Side-chain edits in a minibinder against a MerR-family regulator

The starting design is a 70-residue minibinder that lays its first and third helices against a bacterial DNA-binding transcriptional regulator of the MerR family. All structures and binding outcomes here are computed, not measured.

Target sequence: MELTVGKLGAKYNLSRSTLLYYDKIGLLKPSFHIQGEYRHYTAADEQRLIKICHYRKAGIQLKEIKVLLDSPETSFTAILNKRFGELNDEIQKLYQQQRIIAGLLKNCGKLNESGVMTKELWTSLLETSGFTDKDMYEWHVAFERTAPDKHQLFLEYLQIPDDEIAVIRGWATGPVSSSNQ

Starting binder: SRVIEIGLESAEEIMQLLAAGSLEEADRIAGEGLDELYRMRAASDDEEEQTIIEGSIIQIELAHRKKRSQ

Predicted starting complex, target first:
Amino acid sequence: MELTVGKLGAKYNLSRSTLLYYDKIGLLKPSFHIQGEYRHYTAADEQRLIKICHYRKAGIQLKEIKVLLDSPETSFTAILNKRFGELNDEIQKLYQQQRIIAGLLKNCGKLNESGVMTKELWTSLLETSGFTDKDMYEWHVAFERTAPDKHQLFLEYLQIPDDEIAVIRGWATGPVSSSNQ
Amino acid sequence: SRVIEIGLESAEEIMQLLAAGSLEEADRIAGEGLDELYRMRAASDDEEEQTIIEGSIIQIELAHRKKRSQ
């Protein structure tokens, strides 16, 4: 049974402009069209549209879908493996983001809605990112040497007592000898 | 916050890439993270945010430089 563009669009929840665009780019051409008359899509045209919709749900671009449908024996494995690899890379990125969020939530009991950051919470965040105690020490030394005023402010935001702040800031000038410059 | 996330995510990824010997990719990740933080620093008029941004910049730089210098 043949369908007009309007009936085909309604059946597959596609706009008329989308189907006309598919015709324009050669992705889905009606089997019969006389200038000034309705486009007619056959059952075979409908089966091709079903495949187009399926590949679109997988996130494959229209130009690649056209290649898949027109040259499946030479294109199928390459295009699908490429898209599968892209999806795997995205899943790994999202998993890493989820792991970081899980670490932040694990330490959330020390941080209320006001956003007050404590020494304990900050240390936990750095450990979650892979920092060791030595890395944290070196981070403080680098912070003091780069921006001492901001390092002081940062330690105050962590609500660290003044005597402890002085010790931490003193690490940048510790007893280990430094080159004269 | 977004500043803290950029610093932590970039530093972790850099350390993993350097451990795997992927120096060029670690350089790219460090560059992307620092560029975003530099733009945020330039746009920020909040002293607390500026302070946190500075800490995050140093976090990325330390992760990147330290692991390369083995």

On binder helix 1, Ile4, Leu8, Glu12 and Met15 follow the target from Met117 to Phe131. Helix 3 covers a largely aromatic surface that includes the target's Trp139, Phe143, Phe154 and Tyr157. Each variant is compared with the baseline, meaning the best design up to that point.

Lys66→Tyr, on helix 3, is strongly disfavored by the calculation. The lysine forms salt bridges with the target's Asp135 and Glu138, whereas the tyrosine variant cannot be placed reliably. Removing the positive charge opposite this acidic patch is a plausible cause, and Lys66 stays.

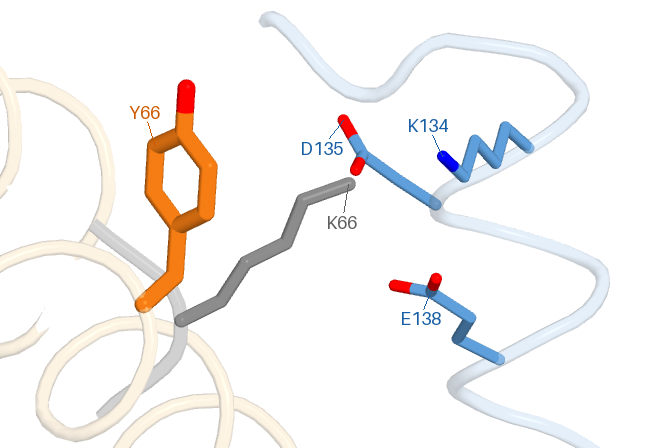
Lys66→Tyr overlaid on the earlier pose near target Asp135 and Glu138, with the old side chain gray, the new one orange and target residues blue. Only one of the repeated predictions is pictured each time, with dashes for its possible hydrogen bonds; the text goes by what most predictions agree on, which may be fewer bonds.

Leu8→Trp, on helix 1, is predicted to bind more tightly and becomes the baseline. Leucine rests against target Leu125, Leu126 and Ser129, while tryptophan meets Leu104 and Leu125 in a shifted pose. Binder Leu62 and Ala63 now reach target Phe131, although binder Ile4 leaves target Trp122. The benefit may come from the broad ring, the repositioning or both.

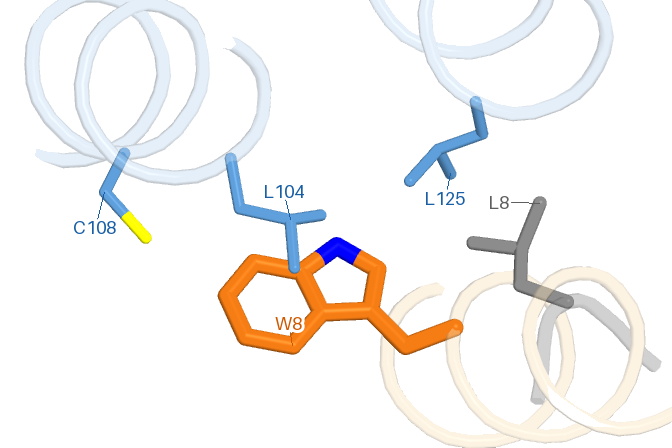
Leu8→Trp near target Leu104, Cys108 and Leu125, with the old binder overlaid on the new pose.

The calculation disfavors Glu47→Asp on helix 3. Glutamate lies against target Leu153, which aspartate only grazes. The binder shifts, its Glu54 gaining target Ala147 and its Thr51 losing target Tyr157. Since the charge is unchanged, the shorter reach is the likelier problem.

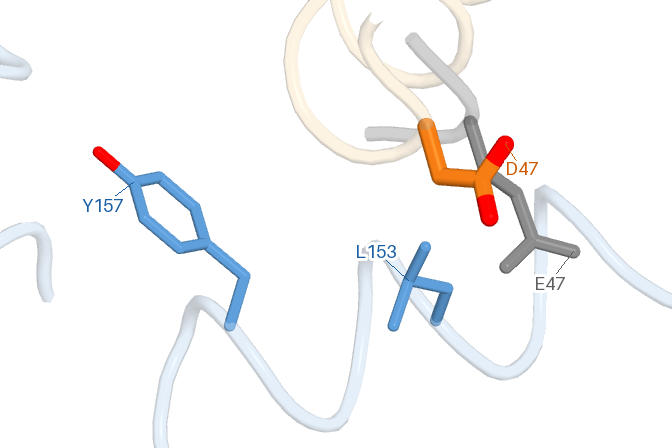
Glu47→Asp beside target Leu153 and Tyr157.

Ile52→Met, also on helix 3, is computed to be highly favorable and is carried forward. Isoleucine hardly reaches target Phe154, but methionine settles against both Phe154 and Tyr157. Its longer, unbranched side chain probably extends to aromatic rings that isoleucine leaves uncovered.

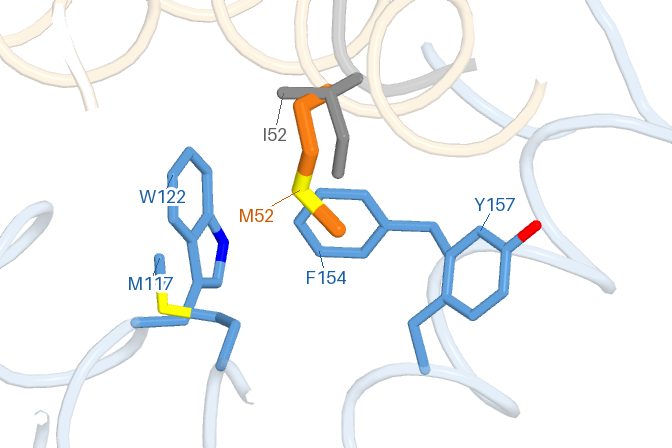
Ile52→Met among target Met117, Trp122, Phe154 and Tyr157.

A variant combining Trp8→Leu and Met52→Val is predicted to bind much more weakly. In the current baseline, Trp8 touches target Lys106, Leu125, Thr128 and Ser129, with hydrogen bonds to Thr128 and the Leu125 backbone. Leucine offers only contact with Leu125 and a backbone hydrogen bond to Ser129. Valine keeps target Phe154 but misses Tyr157. Both smaller side chains cover less surface, though their shares of the loss cannot be separated.

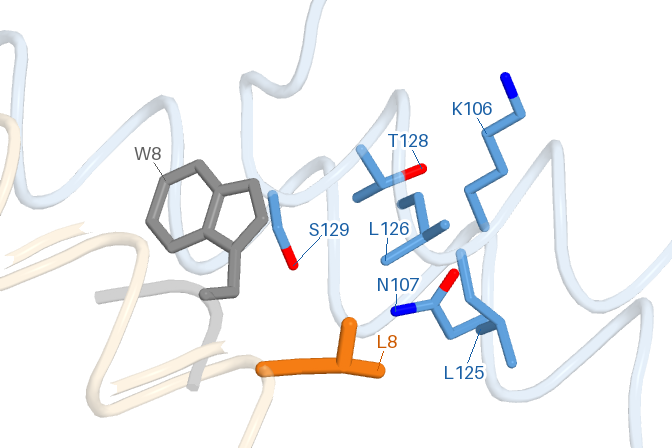
Trp8→Leu near target Lys106, Leu125, Thr128 and Ser129.

Ser1→Gly with Glu9→Gln is computed to be unfavorable. Neither the terminal loop position nor the helix 1 position holds a lasting contact with the target, before or after. Binder Ile4 loses target Leu125, and binder Trp8 its hydrogen bond to target Thr128, but the contacts do not explain why.

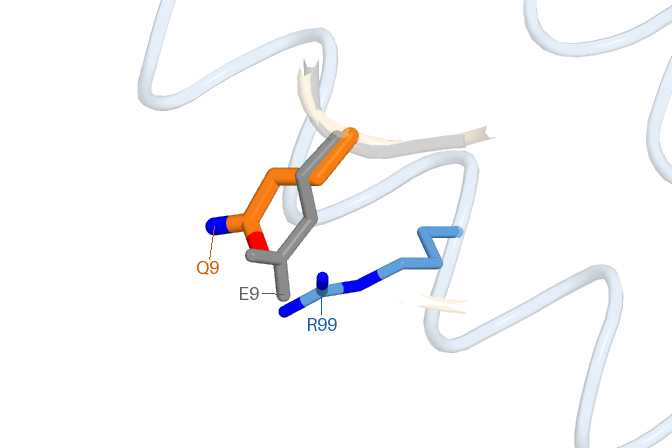
Glu9→Gln near target Arg99, with the old binder overlaid on the new pose.

For Gln59→Arg on helix 3, the prediction is much weaker binding. Glutamine fits against target Leu126 and Phe131 while hydrogen bonding to Ser129. Arginine keeps Phe131 and the hydrogen bond but gives up Leu126. The pose also moves, stripping contacts from binder Ile4 and Trp8, which suggests that a long, charged side chain fits this partly nonpolar site poorly.

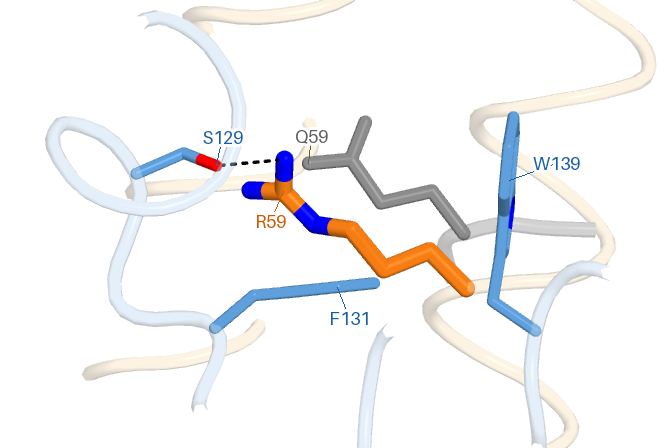
Gln59→Arg near target Ser129, Phe131 and Trp139, with the old binder overlaid on the new pose.

Together, Glu48→Arg and Leu62→Val are favored by the calculation, and both helix 3 edits join the baseline. Their target partners stay the same: Tyr157 for position 48, and Phe131, Glu138 and Trp139 for position 62. Between them, binder Glu54 picks up target Ala147 and binder Ile58 picks up target Thr146. Arginine can pair well with an aromatic ring, and valine might let the helix sit closer, but neither edit is tested alone.

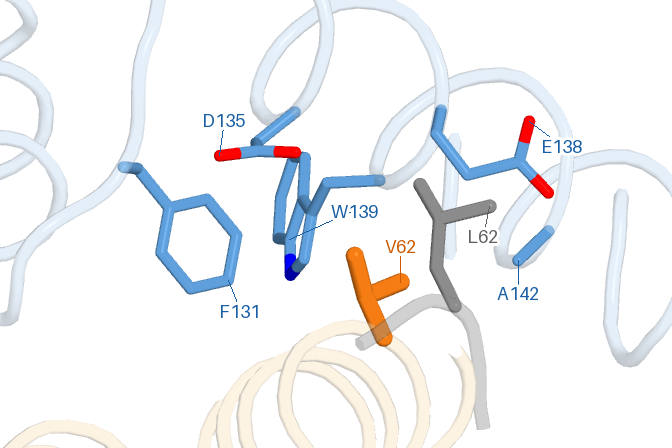
Leu62→Val beside target Phe131, Glu138 and Trp139.

Ser56→Val with Gln59→Ile, both on helix 3, is computed to be very unfavorable. Serine just brushes target Trp122, and valine finds no consistent partner. Isoleucine adds target Trp122 and Trp139 to the glutamine's nonpolar contacts, but its side chain cannot hydrogen bond to Ser129. The pose shifts, and binder Trp8 leaves target Thr128. The extra packing apparently fails to repay these losses, though position 56 may contribute.

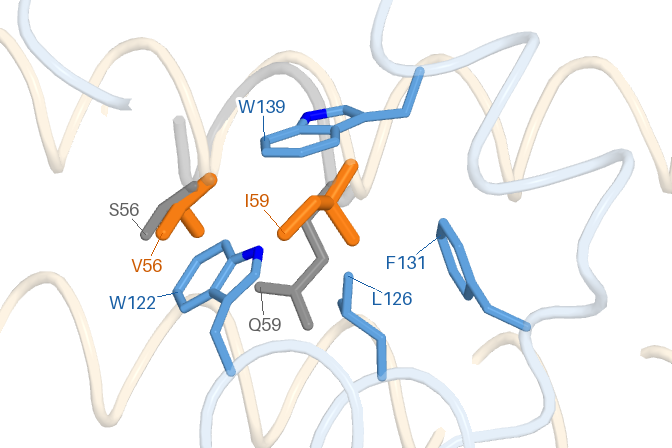
Gln59→Ile and Ser56→Val near target Trp122, Leu126, Phe131 and Trp139, with the old binder overlaid on the new pose.

Ala11→Leu on helix 1 is predicted to bind more weakly. Leucine presses against target Ser129 and Phe131, which alanine only skims. Binder Trp8 and Gln59 also gain packing, but Trp8 loses its hydrogen bond to the target's Leu125 backbone, and binder Ile4 comes off target Met117 and Leu125. The added bulk seems to disturb how the helix sits.

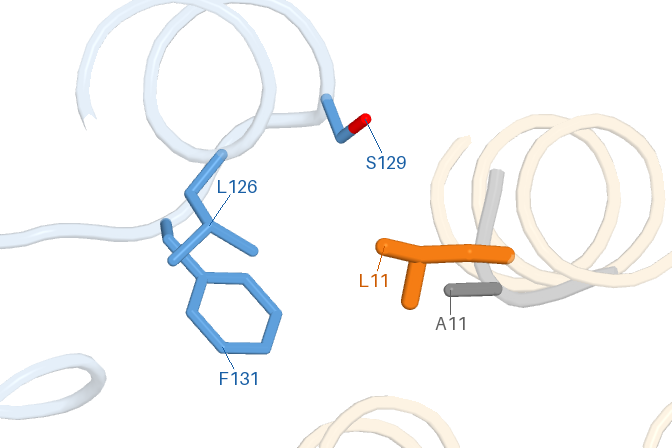
Ala11→Leu beside target Leu126, Ser129 and Phe131.

The calculation strongly disfavors Ile58→Phe on helix 3. Isoleucine nestles among target Trp139, Ala142, Phe143 and Thr146. With phenylalanine, no dependable binding arrangement emerges, so it is only an inference that the rigid ring is too large for this space.

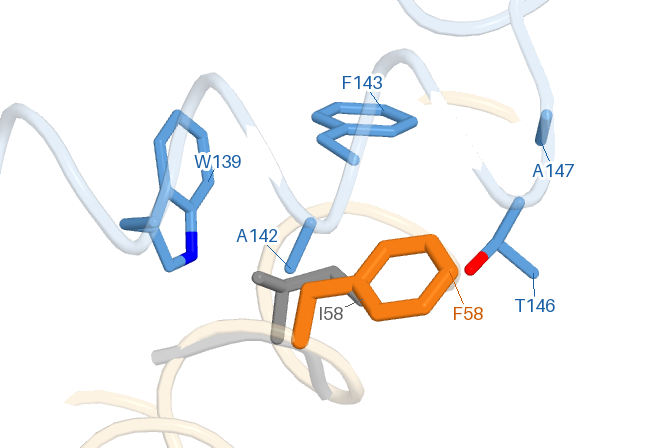
Ile58→Phe among target Trp139, Ala142, Phe143 and Thr146.

Ala11→Glu with Glu13→Gln, both on helix 1, is predicted to bind far more weakly. Unlike the small alanine, Glu11 forms a salt bridge with target Arg99 and leans on Leu125 and Ser129. Binder position 13 has no stable contact either way. In the altered pose, binder Ile4 moves to target Leu111, Asn112 and Gly115, and binder Trp8 loses its hydrogen bonds. That rearrangement may cost more than the salt bridge returns.

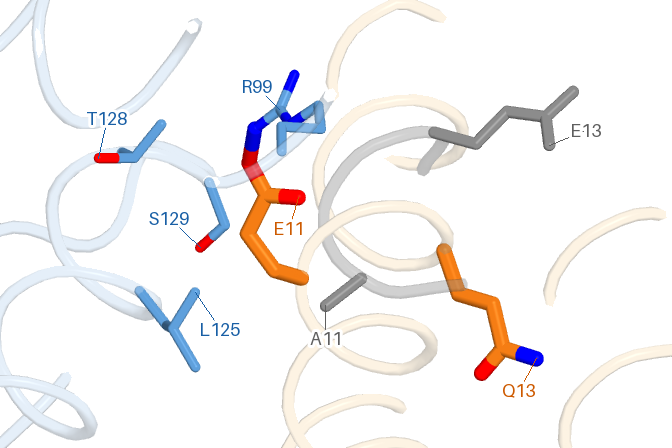
Ala11→Glu and Glu13→Gln with target Arg99, Leu125 and Ser129, the old binder overlaid on the new pose.

Trp8→Gln with Met15→Asn is computed to be about neutral, so the baseline stands. Glutamine covers less than tryptophan but still touches target Leu125 and hydrogen bonds to its backbone. Asparagine trades methionine's contact with target Gly130 and Phe131 for a hydrogen bond to the Ser129 backbone. Polar contacts may replace the lost packing, or one edit may offset the other.

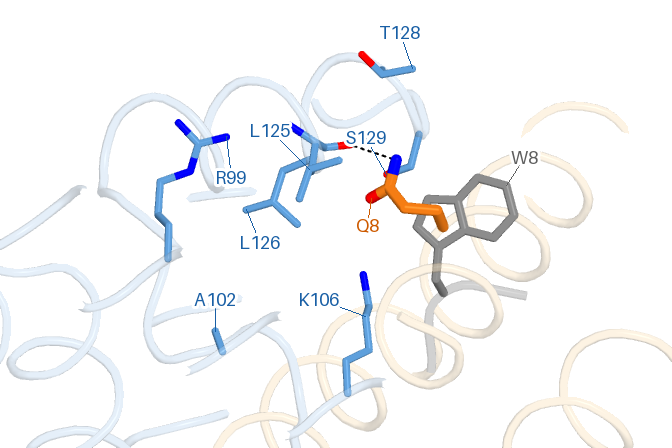
Trp8→Gln near target Lys106, Leu125, Thr128 and Ser129.

Ile4→His is disfavored by the calculation. Isoleucine sits against target Met117 and Leu125, whereas histidine makes no persistent contact. Binder Met15 gains target Ser129, but binder Trp8 loses its hydrogen bonds. A nonpolar side chain at position 4 probably helps hold down the start of helix 1.

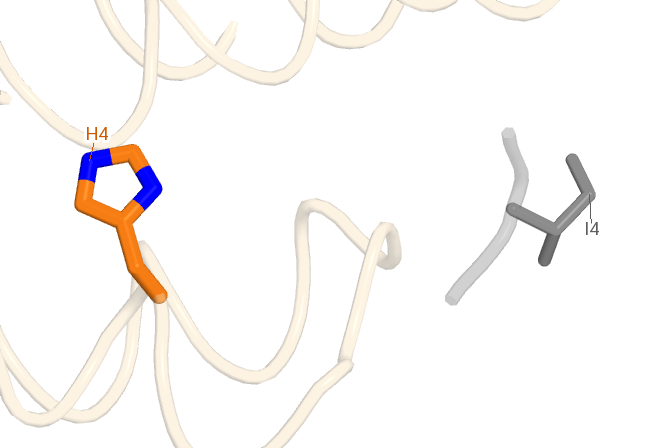
Ile4→His, with the old binder overlaid on the new pose and no target residue near enough to draw.

Glu5→His on helix 1, paired with Gln59→Leu, is computed to be unfavorable. Position 5 goes from no regular partner to a glancing touch on target Lys106. Leucine, like isoleucine before it, contacts target Trp122, Leu126, Phe131 and Trp139 without the Ser129 hydrogen bond. Binder Ile4 again loses packing, and binder Trp8 its bond to target Thr128. The recurring pattern points toward position 59, although this variant does not isolate it.

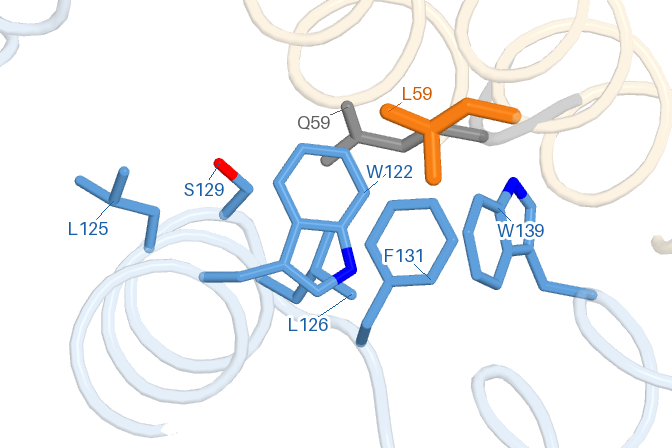
Gln59→Leu among target Trp122, Leu126, Ser129, Phe131 and Trp139.

The best design overall carries Leu8→Trp, Glu48→Arg, Ile52→Met and Leu62→Val. It is predicted to bind much more tightly than the start, with a confidently modelled interface.

Final binder: SRVIEIGWESAEEIMQLLAAGSLEEADRIAGEGLDELYRMRAASDDEREQTMIEGSIIQIEVAHRKKRSQ

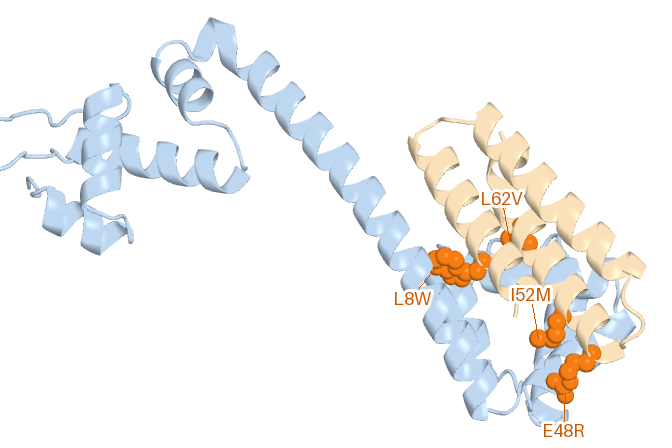
The final complex, with the target pale blue, the binder pale orange and side chains that differ from the start as orange spheres.

Against this target, the predictions favor a helix 3 whose side chains match the aromatic surface in length and shape. That means flexible Met52, which in the final design meets target Met117 and Phe154, and compact Ile58 between target Trp139 and Thr146. Binder Thr51 and the Gly55 backbone also contribute contacts, though neither is varied. Toward the ends of the helix, the predictions prefer Glu47 reaching target Leu153 and positive Lys66 facing target Asp135, with Arg48 and Val62 favored as a pair. Binder position 59 does best as glutamine, which is uncharged and combines packing with a hydrogen bond to target Ser129.

On helix 1, the predictions favor nonpolar Ile4, small Ala11 and a residue at position 8 that can both pack against target Leu125 and hydrogen bond to its backbone. Tryptophan does this, and glutamine is comparable when accompanied by binder Asn15. The edits to avoid include aromatic rings at binder positions 58 and 66, a shorter acid at 47, and extra bulk or charge at 11 and 59, where a new local contact often comes with losses at binder Ile4 and Trp8.